We began with a 63-residue helical minibinder set against the Activator of Hsp90 ATPase homologue 1/2-like C-terminal domain-containing protein from the Terrabacteria group.

Our target was: MTEPLRLTLDVACPADHAFAVWTSGIGTWWPADHTVTGEDGLDVVLEPRVGGRIFERTSAGIEHVWGEITRWDPPSRLDYLWFLRADRTDATDVSIAFVPVGEGRTRVEITHSGWERLGTRGGAWRDRNHQGWSTLLPHYEAAVG

The starting design was: SEEEAAKEAIKEMKKYFRKNAKISLEELKEKVGKDAVEKALEYMDKNPKKFFYPQFYNFLKNQ

In silico complex, binder last:
Amino acid sequence: MTEPLRLTLDVACPADHAFAVWTSGIGTWWPADHTVTGEDGLDVVLEPRVGGRIFERTSAGIEHVWGEITRWDPPSRLDYLWFLRADRTDATDVSIAFVPVGEGRTRVEITHSGWERLGTRGGAWRDRNHQGWSTLLPHYEAAVG
Amino acid sequence: SEEEAAKEAIKEMKKYFRKNAKISLEELKEKVGKDAVEKALEYMDKNPKKFFYPQFYNFLKNQ
């Protein structure tokens, strides 16, 4: 069993703002080099409901789906499948908790799991995703303020 | 270097996804270059700790 990735960051804002920036605000901070197409000015969309998609849309109207929401509990919790392939077969699980920690601050707790479903390649995928998180999260932090 | 060549091939492949969600790996090889694409895929497989966005790689492997 490959152990989950666990990442934590503290942000100086209330939980509802931290949640909103990750969700309705996703297109304001998601970097182009973390996308399928790399198009500047790309639409990045998160549909705010269980069964909603997380996807990119190009200026030509082409959509690439990244994942599907499995838990939608604003402002405290968001869970989604993150597709490593084009469908649910080898999807991993992302869970994000937005925990108030006093004085208008929020702890964002991320767990990325399900690597065992990928068999012997699970460790390599985990390592790639850890690297991906390390370069992604600074953009989120900047957007939160 | 191998890394620079792989990054360039990936950048070129990404351009084709912008207008064609159904482009095949064989079509990408024709448009970008068979050697360049194959070497980029091989480089990604050999370097799991370097950045390669899973969605992009999975998309190619699922075609």

Nobody measured binding here; all structures and outcomes were computed.

From the binder's first helix, K14, F17 and R18 met the target's T35 to E39 stretch and nearby H64. The end of its third helix and the following loop lay by the target helix carrying R128, while its fourth helix rested against the target's W66, W82, L84 and W125. Each mutant was made from, and compared with, the best design so far, which I'll call the parent sequence.

We started with R18Y, and computed binding went down. The arginine had hydrogen-bonded to the backbone of target T37 and G38 and lain against E39. With tyrosine, the binder could not be placed reliably. Exposed backbone beside an acidic residue plausibly suited arginine's long reach and multiple donors better than a ring.

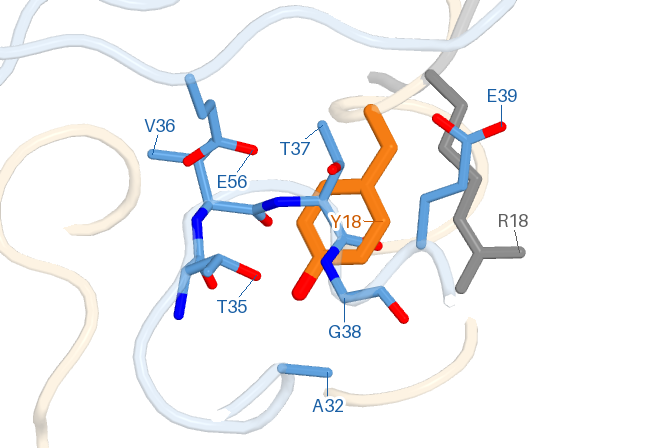
R18Y overlaid on the parent's pose near target T37, G38 and E39, with the old side chain gray, the new one orange and target residues blue. Only one of the repeated predictions is pictured each time, with dashes for its possible hydrogen bonds; the description keeps to bonds found in a majority of the models.

F56R/Y57L was predicted to be neutral, so the parent sequence stayed. Arginine lay against target V36 and H64, where phenylalanine had only grazed V36, and leucine kept tyrosine's contact with target W125. Binder K49 gained contacts with target Q131 and T135, but binder K14 and R18 lost hydrogen bonds. Gains and losses may have cancelled.

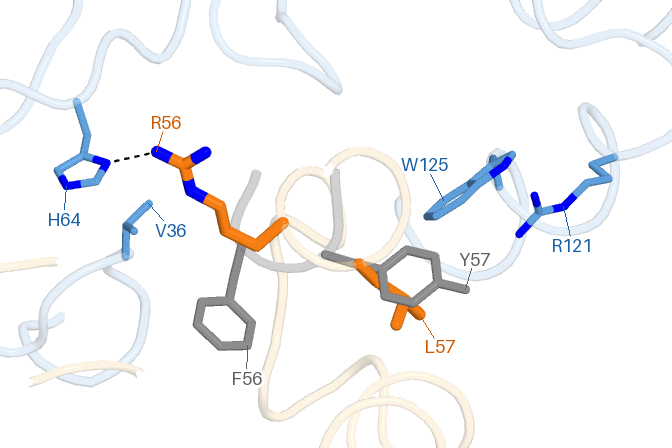
F56R/Y57L with target V36, H64 and W125.

K14Y/N58F was predicted to bind worse. K14 had hydrogen-bonded to the backbone of target T35, and N58 to that of target L84. Phenylalanine cannot make such a bond, and tyrosine holds its donor quite differently from lysine. Either could have mattered, but the mutant's position was too uncertain to tell.

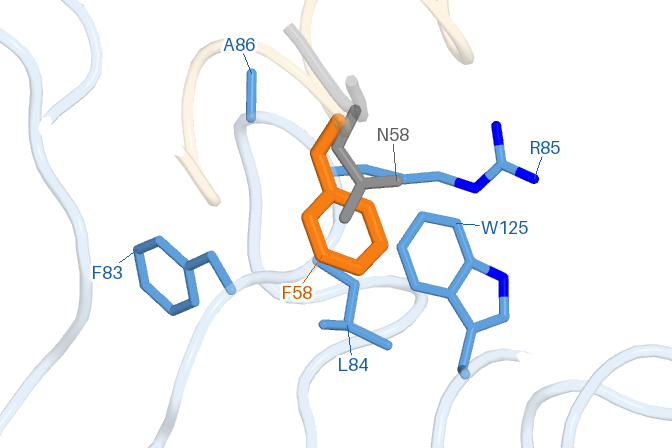
N58F overlaid on the parent's pose, with target L84, R85 and W125.

With F17Y/R18K, the modelled interaction got weaker. F17 had rested against target V36 and H64, and tyrosine brought a hydroxyl to that partly greasy spot. Lysine kept R18's charge but lacked the broad guanidinium group that had met the target backbone. No trustworthy complex emerged to separate those possibilities.

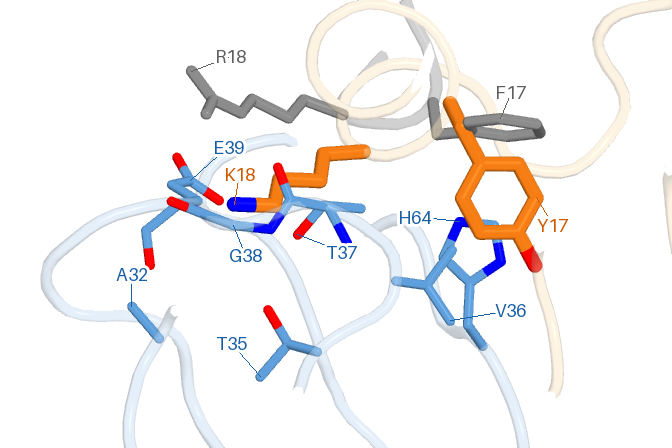
F17Y/R18K overlaid on the parent's pose, with target V36, T37, G38 and H64.

R18K/K61Y was also expected to hurt. Binder K61 had sat near target R121, so tyrosine should have removed a repulsion, yet the model found no dependable placement. Lysine again stood in for R18, hinting that positive charge alone was not enough there.

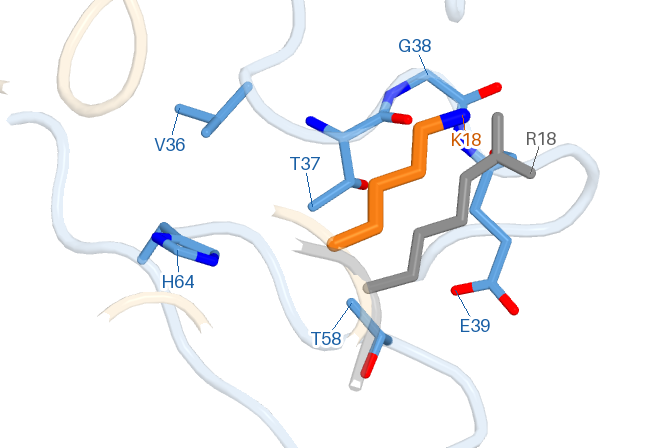
R18K overlaid on the parent's pose, with target T37, G38 and E39.

For P48R/Y57M, computed binding fell. P48 had touched target A124 and shared a main-chain hydrogen bond with R128, while Y57 had leaned on target W125. Arginine may have loosened the binder's loop or brought unwelcome charge near R128. The docking was uncertain, and methionine's part remained unknown.

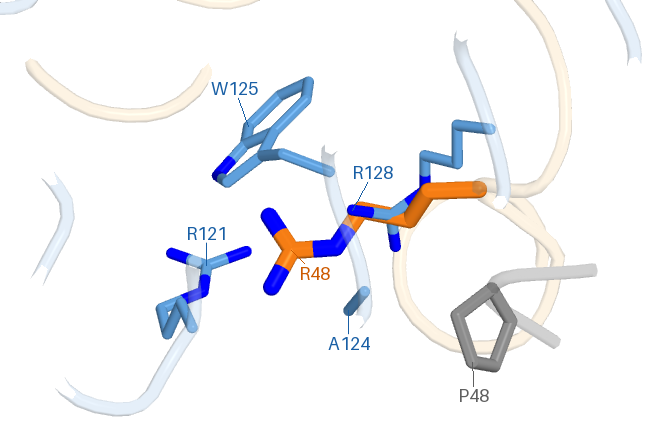
P48R overlaid on the parent's pose, with target A124, W125 and R128.

R18M/P48M was predicted to be deleterious. Methionine could supply neither arginine's hydrogen bonds to the target backbone nor proline's stiffness in the binder's loop. Both were reasonable suspects, though there was no convincing bound structure to inspect.

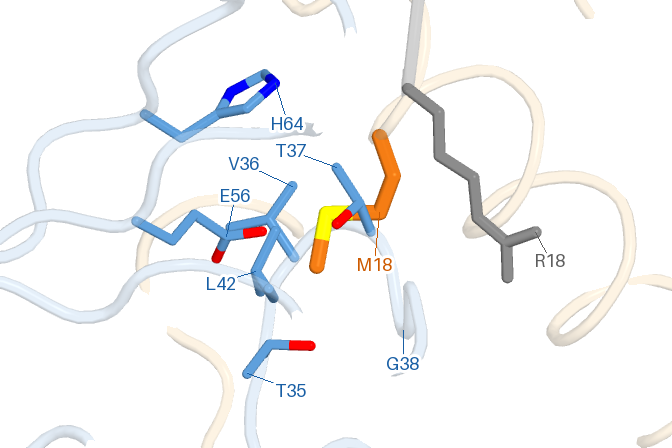
R18M overlaid on the parent's pose, with target T37 and G38.

F17Y/A21R weakened the modelled interaction. Binder A21 had only brushed target I62, E63 and H64. Arginine might have reached toward the acidic E63, but the binder did not settle clearly anywhere. Crowding there, or the added hydroxyl near target V36, could have been responsible.

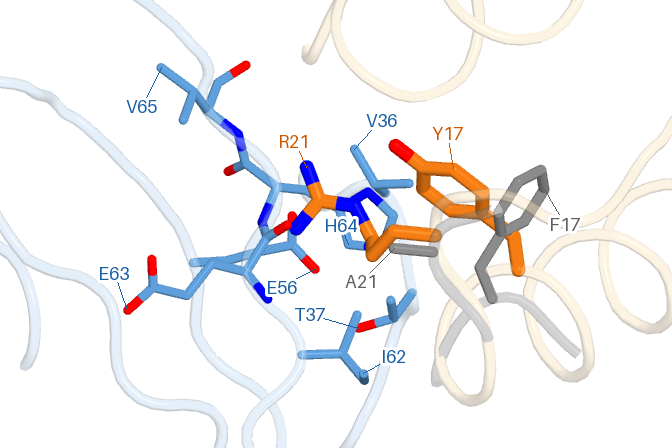
F17Y/A21R overlaid on the parent's pose, with target V36, I62, E63 and H64.

Next came F17Q/M44W, which was predicted to bind worse. Glutamine replaced the nonpolar ring beside target V36 with a polar amide. M44 had hydrogen-bonded to target R128 through its backbone, which tryptophan could also do in principle, though with more bulk to accommodate. The new contacts could not be read reliably.

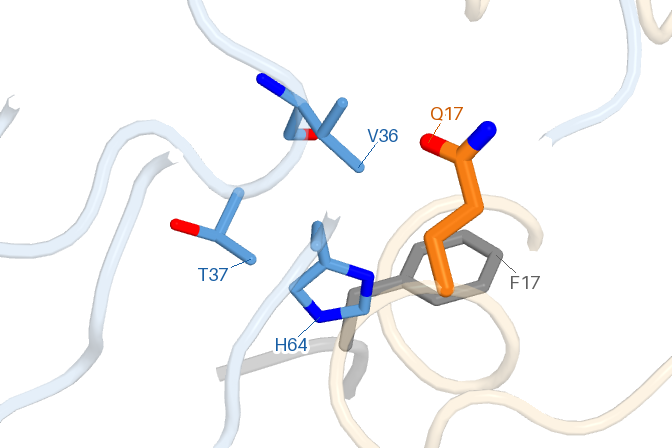
F17Q with target V36, T37 and H64.

K19E/Q55P raised computed binding and became the parent sequence. Position 19 only skimmed target A60 and I62, before and after. Q55 had lain against target W66 and W82, whereas proline made just glancing contact with V36, F83 and L84. The contacts did not explain the gain. Proline often suits the start of a helix and may have steadied the binder's fourth, but neither edit was tried alone.

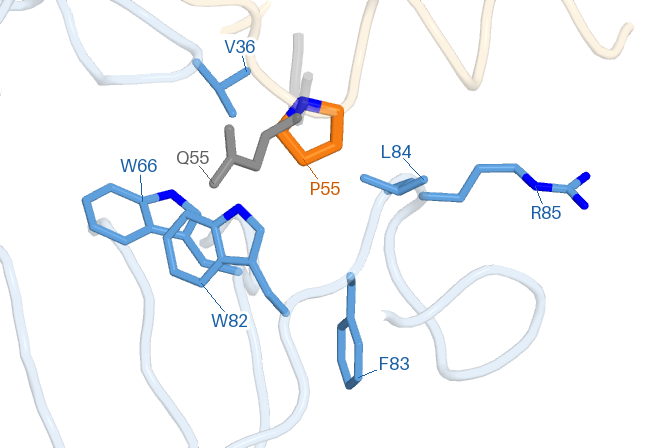
Q55P with target V36, W66, W82 and L84.

On that background, N20H/N58R was predicted to bind far worse. Binder N20 had been at the fringe, near target I62 and H64, while N58 had nestled against target L84 and W125. A long, charged arginine may have fitted poorly there, close to the target's R85, though the model offered no firm arrangement to check.

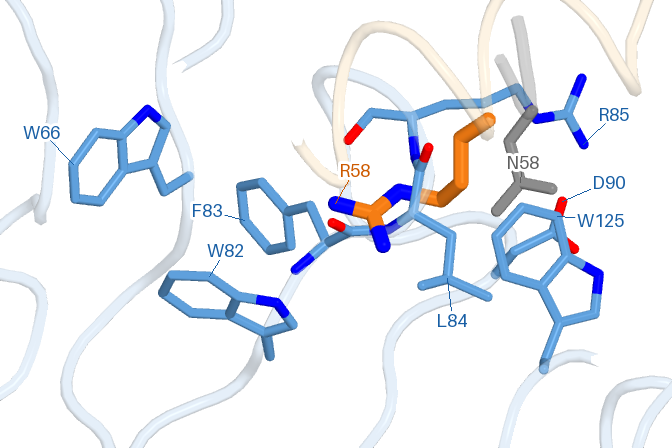
N58R overlaid on the parent's pose, with target L84, R85 and W125.

K14R/F17L strengthened the modelled interaction, and both edits were carried forward. Lysine had hydrogen-bonded to the backbone of target T35; arginine bonded to the backbone of D33, T35 and V36 and lay along T37 and G38. Leucine preserved phenylalanine's contacts with target V36 and H64, so a ring was not required. Binder R18 lost its bond to target G38. Arginine's wider network was an appealing explanation, but the credit belonged to the pair.

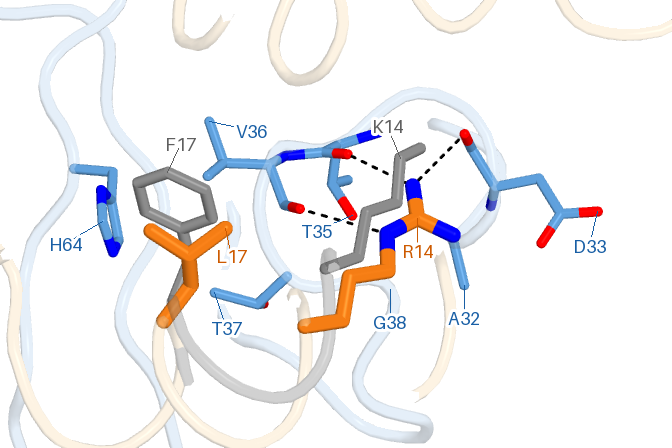
K14R/F17L with target D33, T35, V36 and H64.

With N20F/Y57K, computed binding dropped sharply, and the binder's placement became doubtful. Y57 had rested against target W125 and R128. Leucine had been tolerated there in an earlier pair, but lysine put a positive charge beside an arginine. That may have been costly, as may a bulky ring at binder position 20, near target I62.

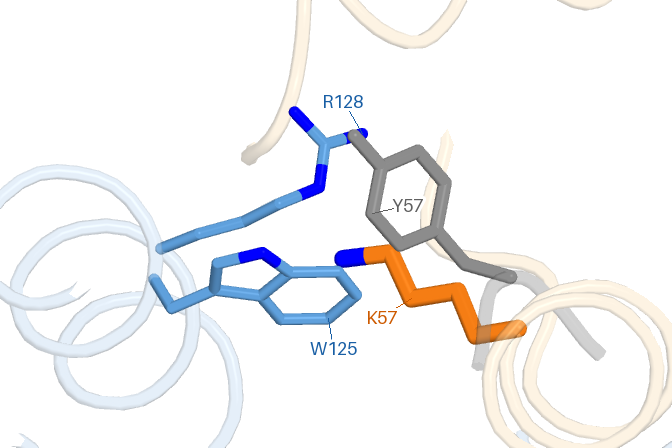
Y57K overlaid on the parent's pose, with target W125 and R128.

P54N, on its own, was predicted to be beneficial and joined the parent sequence. Proline had simply touched target H34. Asparagine kept that contact and added a hydrogen bond to the backbone of D33, which proline had no donor to make. The binder's loop also adjusted: P48 reached target Q131, K49 bonded to T135, and F52 traded G132 for W125, while a few other contacts lapsed. The new bond and this reseating probably both contributed.

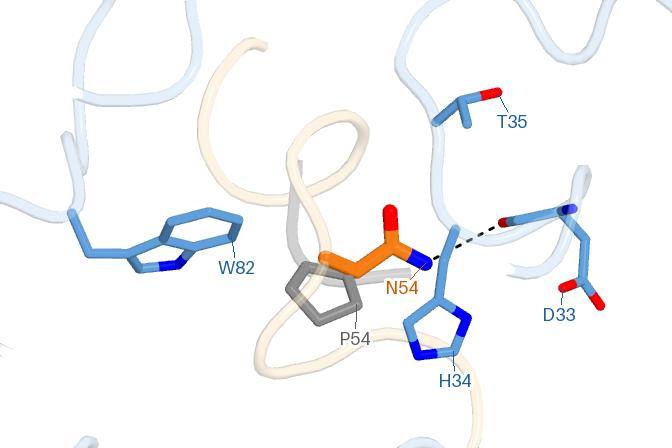
P54N with target D33, H34 and W82.

N20M/K61M was expected to help, and we kept both edits. Methionine 20, like asparagine, only brushed target I62 and H64. Position 61 had no lasting target contact with either side chain, so I could not attribute the change to relief of the original repulsion with R121. The contacts left this one unexplained.

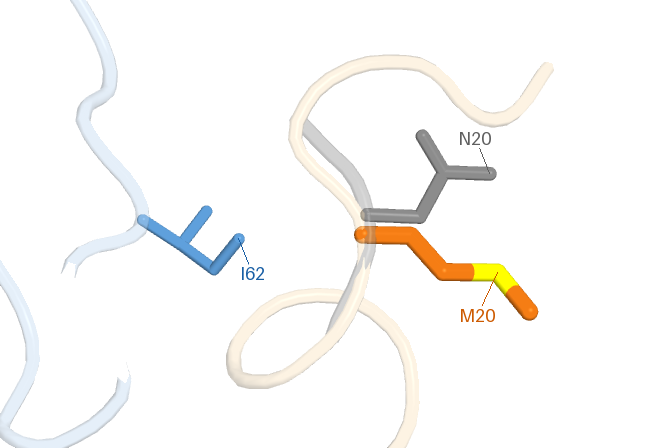
N20M with target I62.

For R14K/R18K, computed binding went down. Lysine 14 still touched target T37 but lost the bonds to the backbone of D33, T35 and V36. Lysine 18 stayed against T37 and E39 but lost its bond to the T37 backbone. Binder N62 gained contacts with target R85 and A86, evidently too little to compensate. Since charge was unchanged, the result pointed to arginine's hydrogen-bonding geometry.

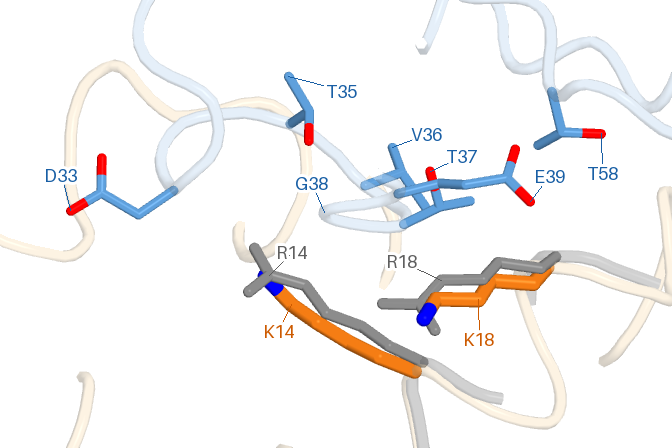
R14K/R18K with target D33, T35, V36, T37 and E39.

R14I/F59E was predicted to be strongly deleterious. Isoleucine had no side-chain donors for the target backbone, and glutamate put a charge where F59 had covered the nonpolar target V36. Either mismatch could have accounted for it, and no credible complex was obtained.

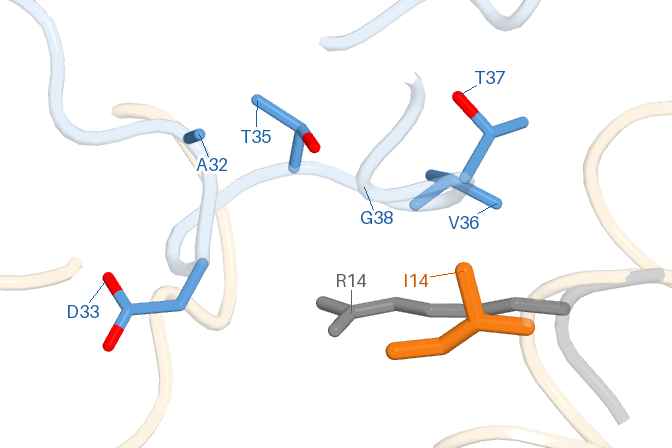
R14I overlaid on the parent's pose, with target D33, T35 and V36.

N54Q/P55D made the modelled interaction much weaker. The longer glutamine left target D33 and H34 and hydrogen-bonded to W82 instead. P55 had by then settled against target W66 and W82; aspartate lay against V36 and W66, a poor environment for a charge. Binder R14 also lost its bond to target D33, and L17 came off V36, suggesting that the disturbance had spread.

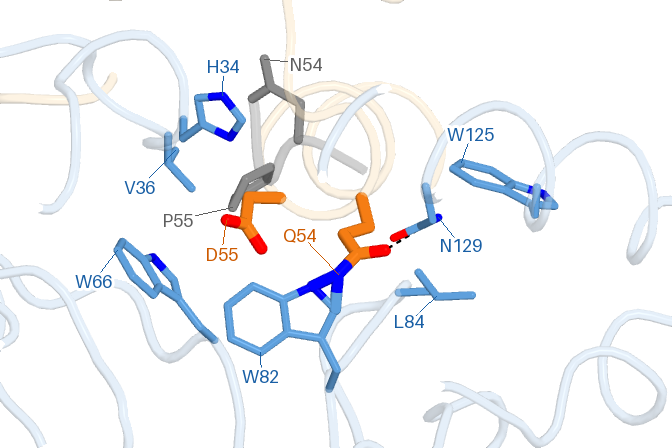
N54Q/P55D with the parent overlaid on the mutant's pose, showing target H34, V36, W66 and W82.

D45V/F52L was predicted to bind much worse. D45 had formed a salt bridge with target R128, while valine made no steady contact. F52 had spanned target W125, R128 and N129, but leucine reached only R128. Neighboring binder residues P48, K49 and Y53 lost contacts too, so the pair seemed to loosen the hold on this target helix.

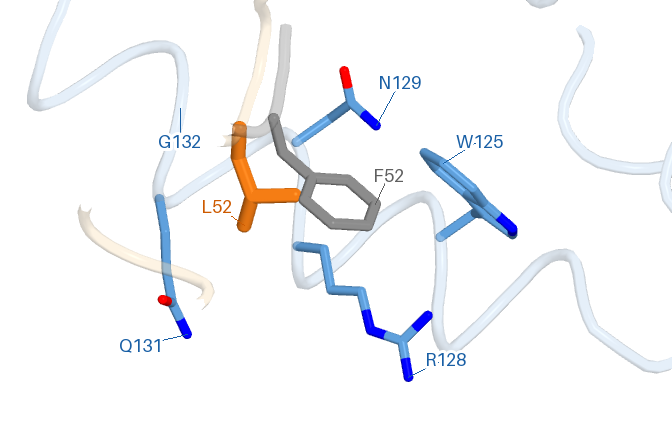
D45V/F52L with target W125, R128 and N129.

The best design overall therefore carried K14R/F17L/K19E/N20M/P54N/Q55P/K61M. It was predicted to bind far better than the start, with a confidently modelled interface.

Its sequence was: SEEEAAKEAIKEMRKYLREMAKISLEELKEKVGKDAVEKALEYMDKNPKKFFYNPFYNFLMNQ

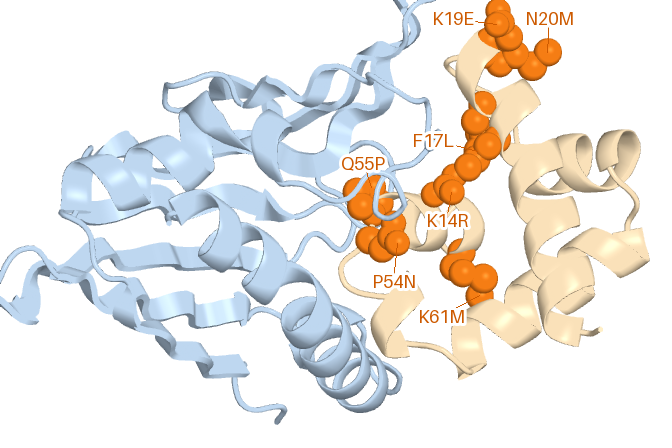
The whole final complex, with the target pale blue, the binder pale orange and side chains that differ from the start as orange spheres.

So what did this target want? Above all, the predictions favored hydrogen-bond donors for its exposed backbone from D33 to T37: arginines at binder positions 14 and 18, and a short asparagine at 54. Around target V36, W66 and W82 they favored nonpolar side chains, namely the binder's L17, P55 and F59. Along the target helix bearing W125 and R128, they favored an acid at binder position 45, proline at 48, an aromatic at 52 and a sizeable uncharged residue at 57, with a small polar N58 beside target L84.

Binder Y53 was never edited, but it ended up enclosed by target W30, W82, H112, W133 and L136 and hydrogen-bonded to Y80, so the model suggested keeping it too.

Most edits came in pairs, and only R18Y and P54N were isolated. With that caution, the predictions argued against trading either arginine for lysine or a hydrophobic residue, putting charge at binder positions 55, 57 or 59, making 17 more polar, enlarging 58, or giving up the salt bridge and aromatic contact around target R128.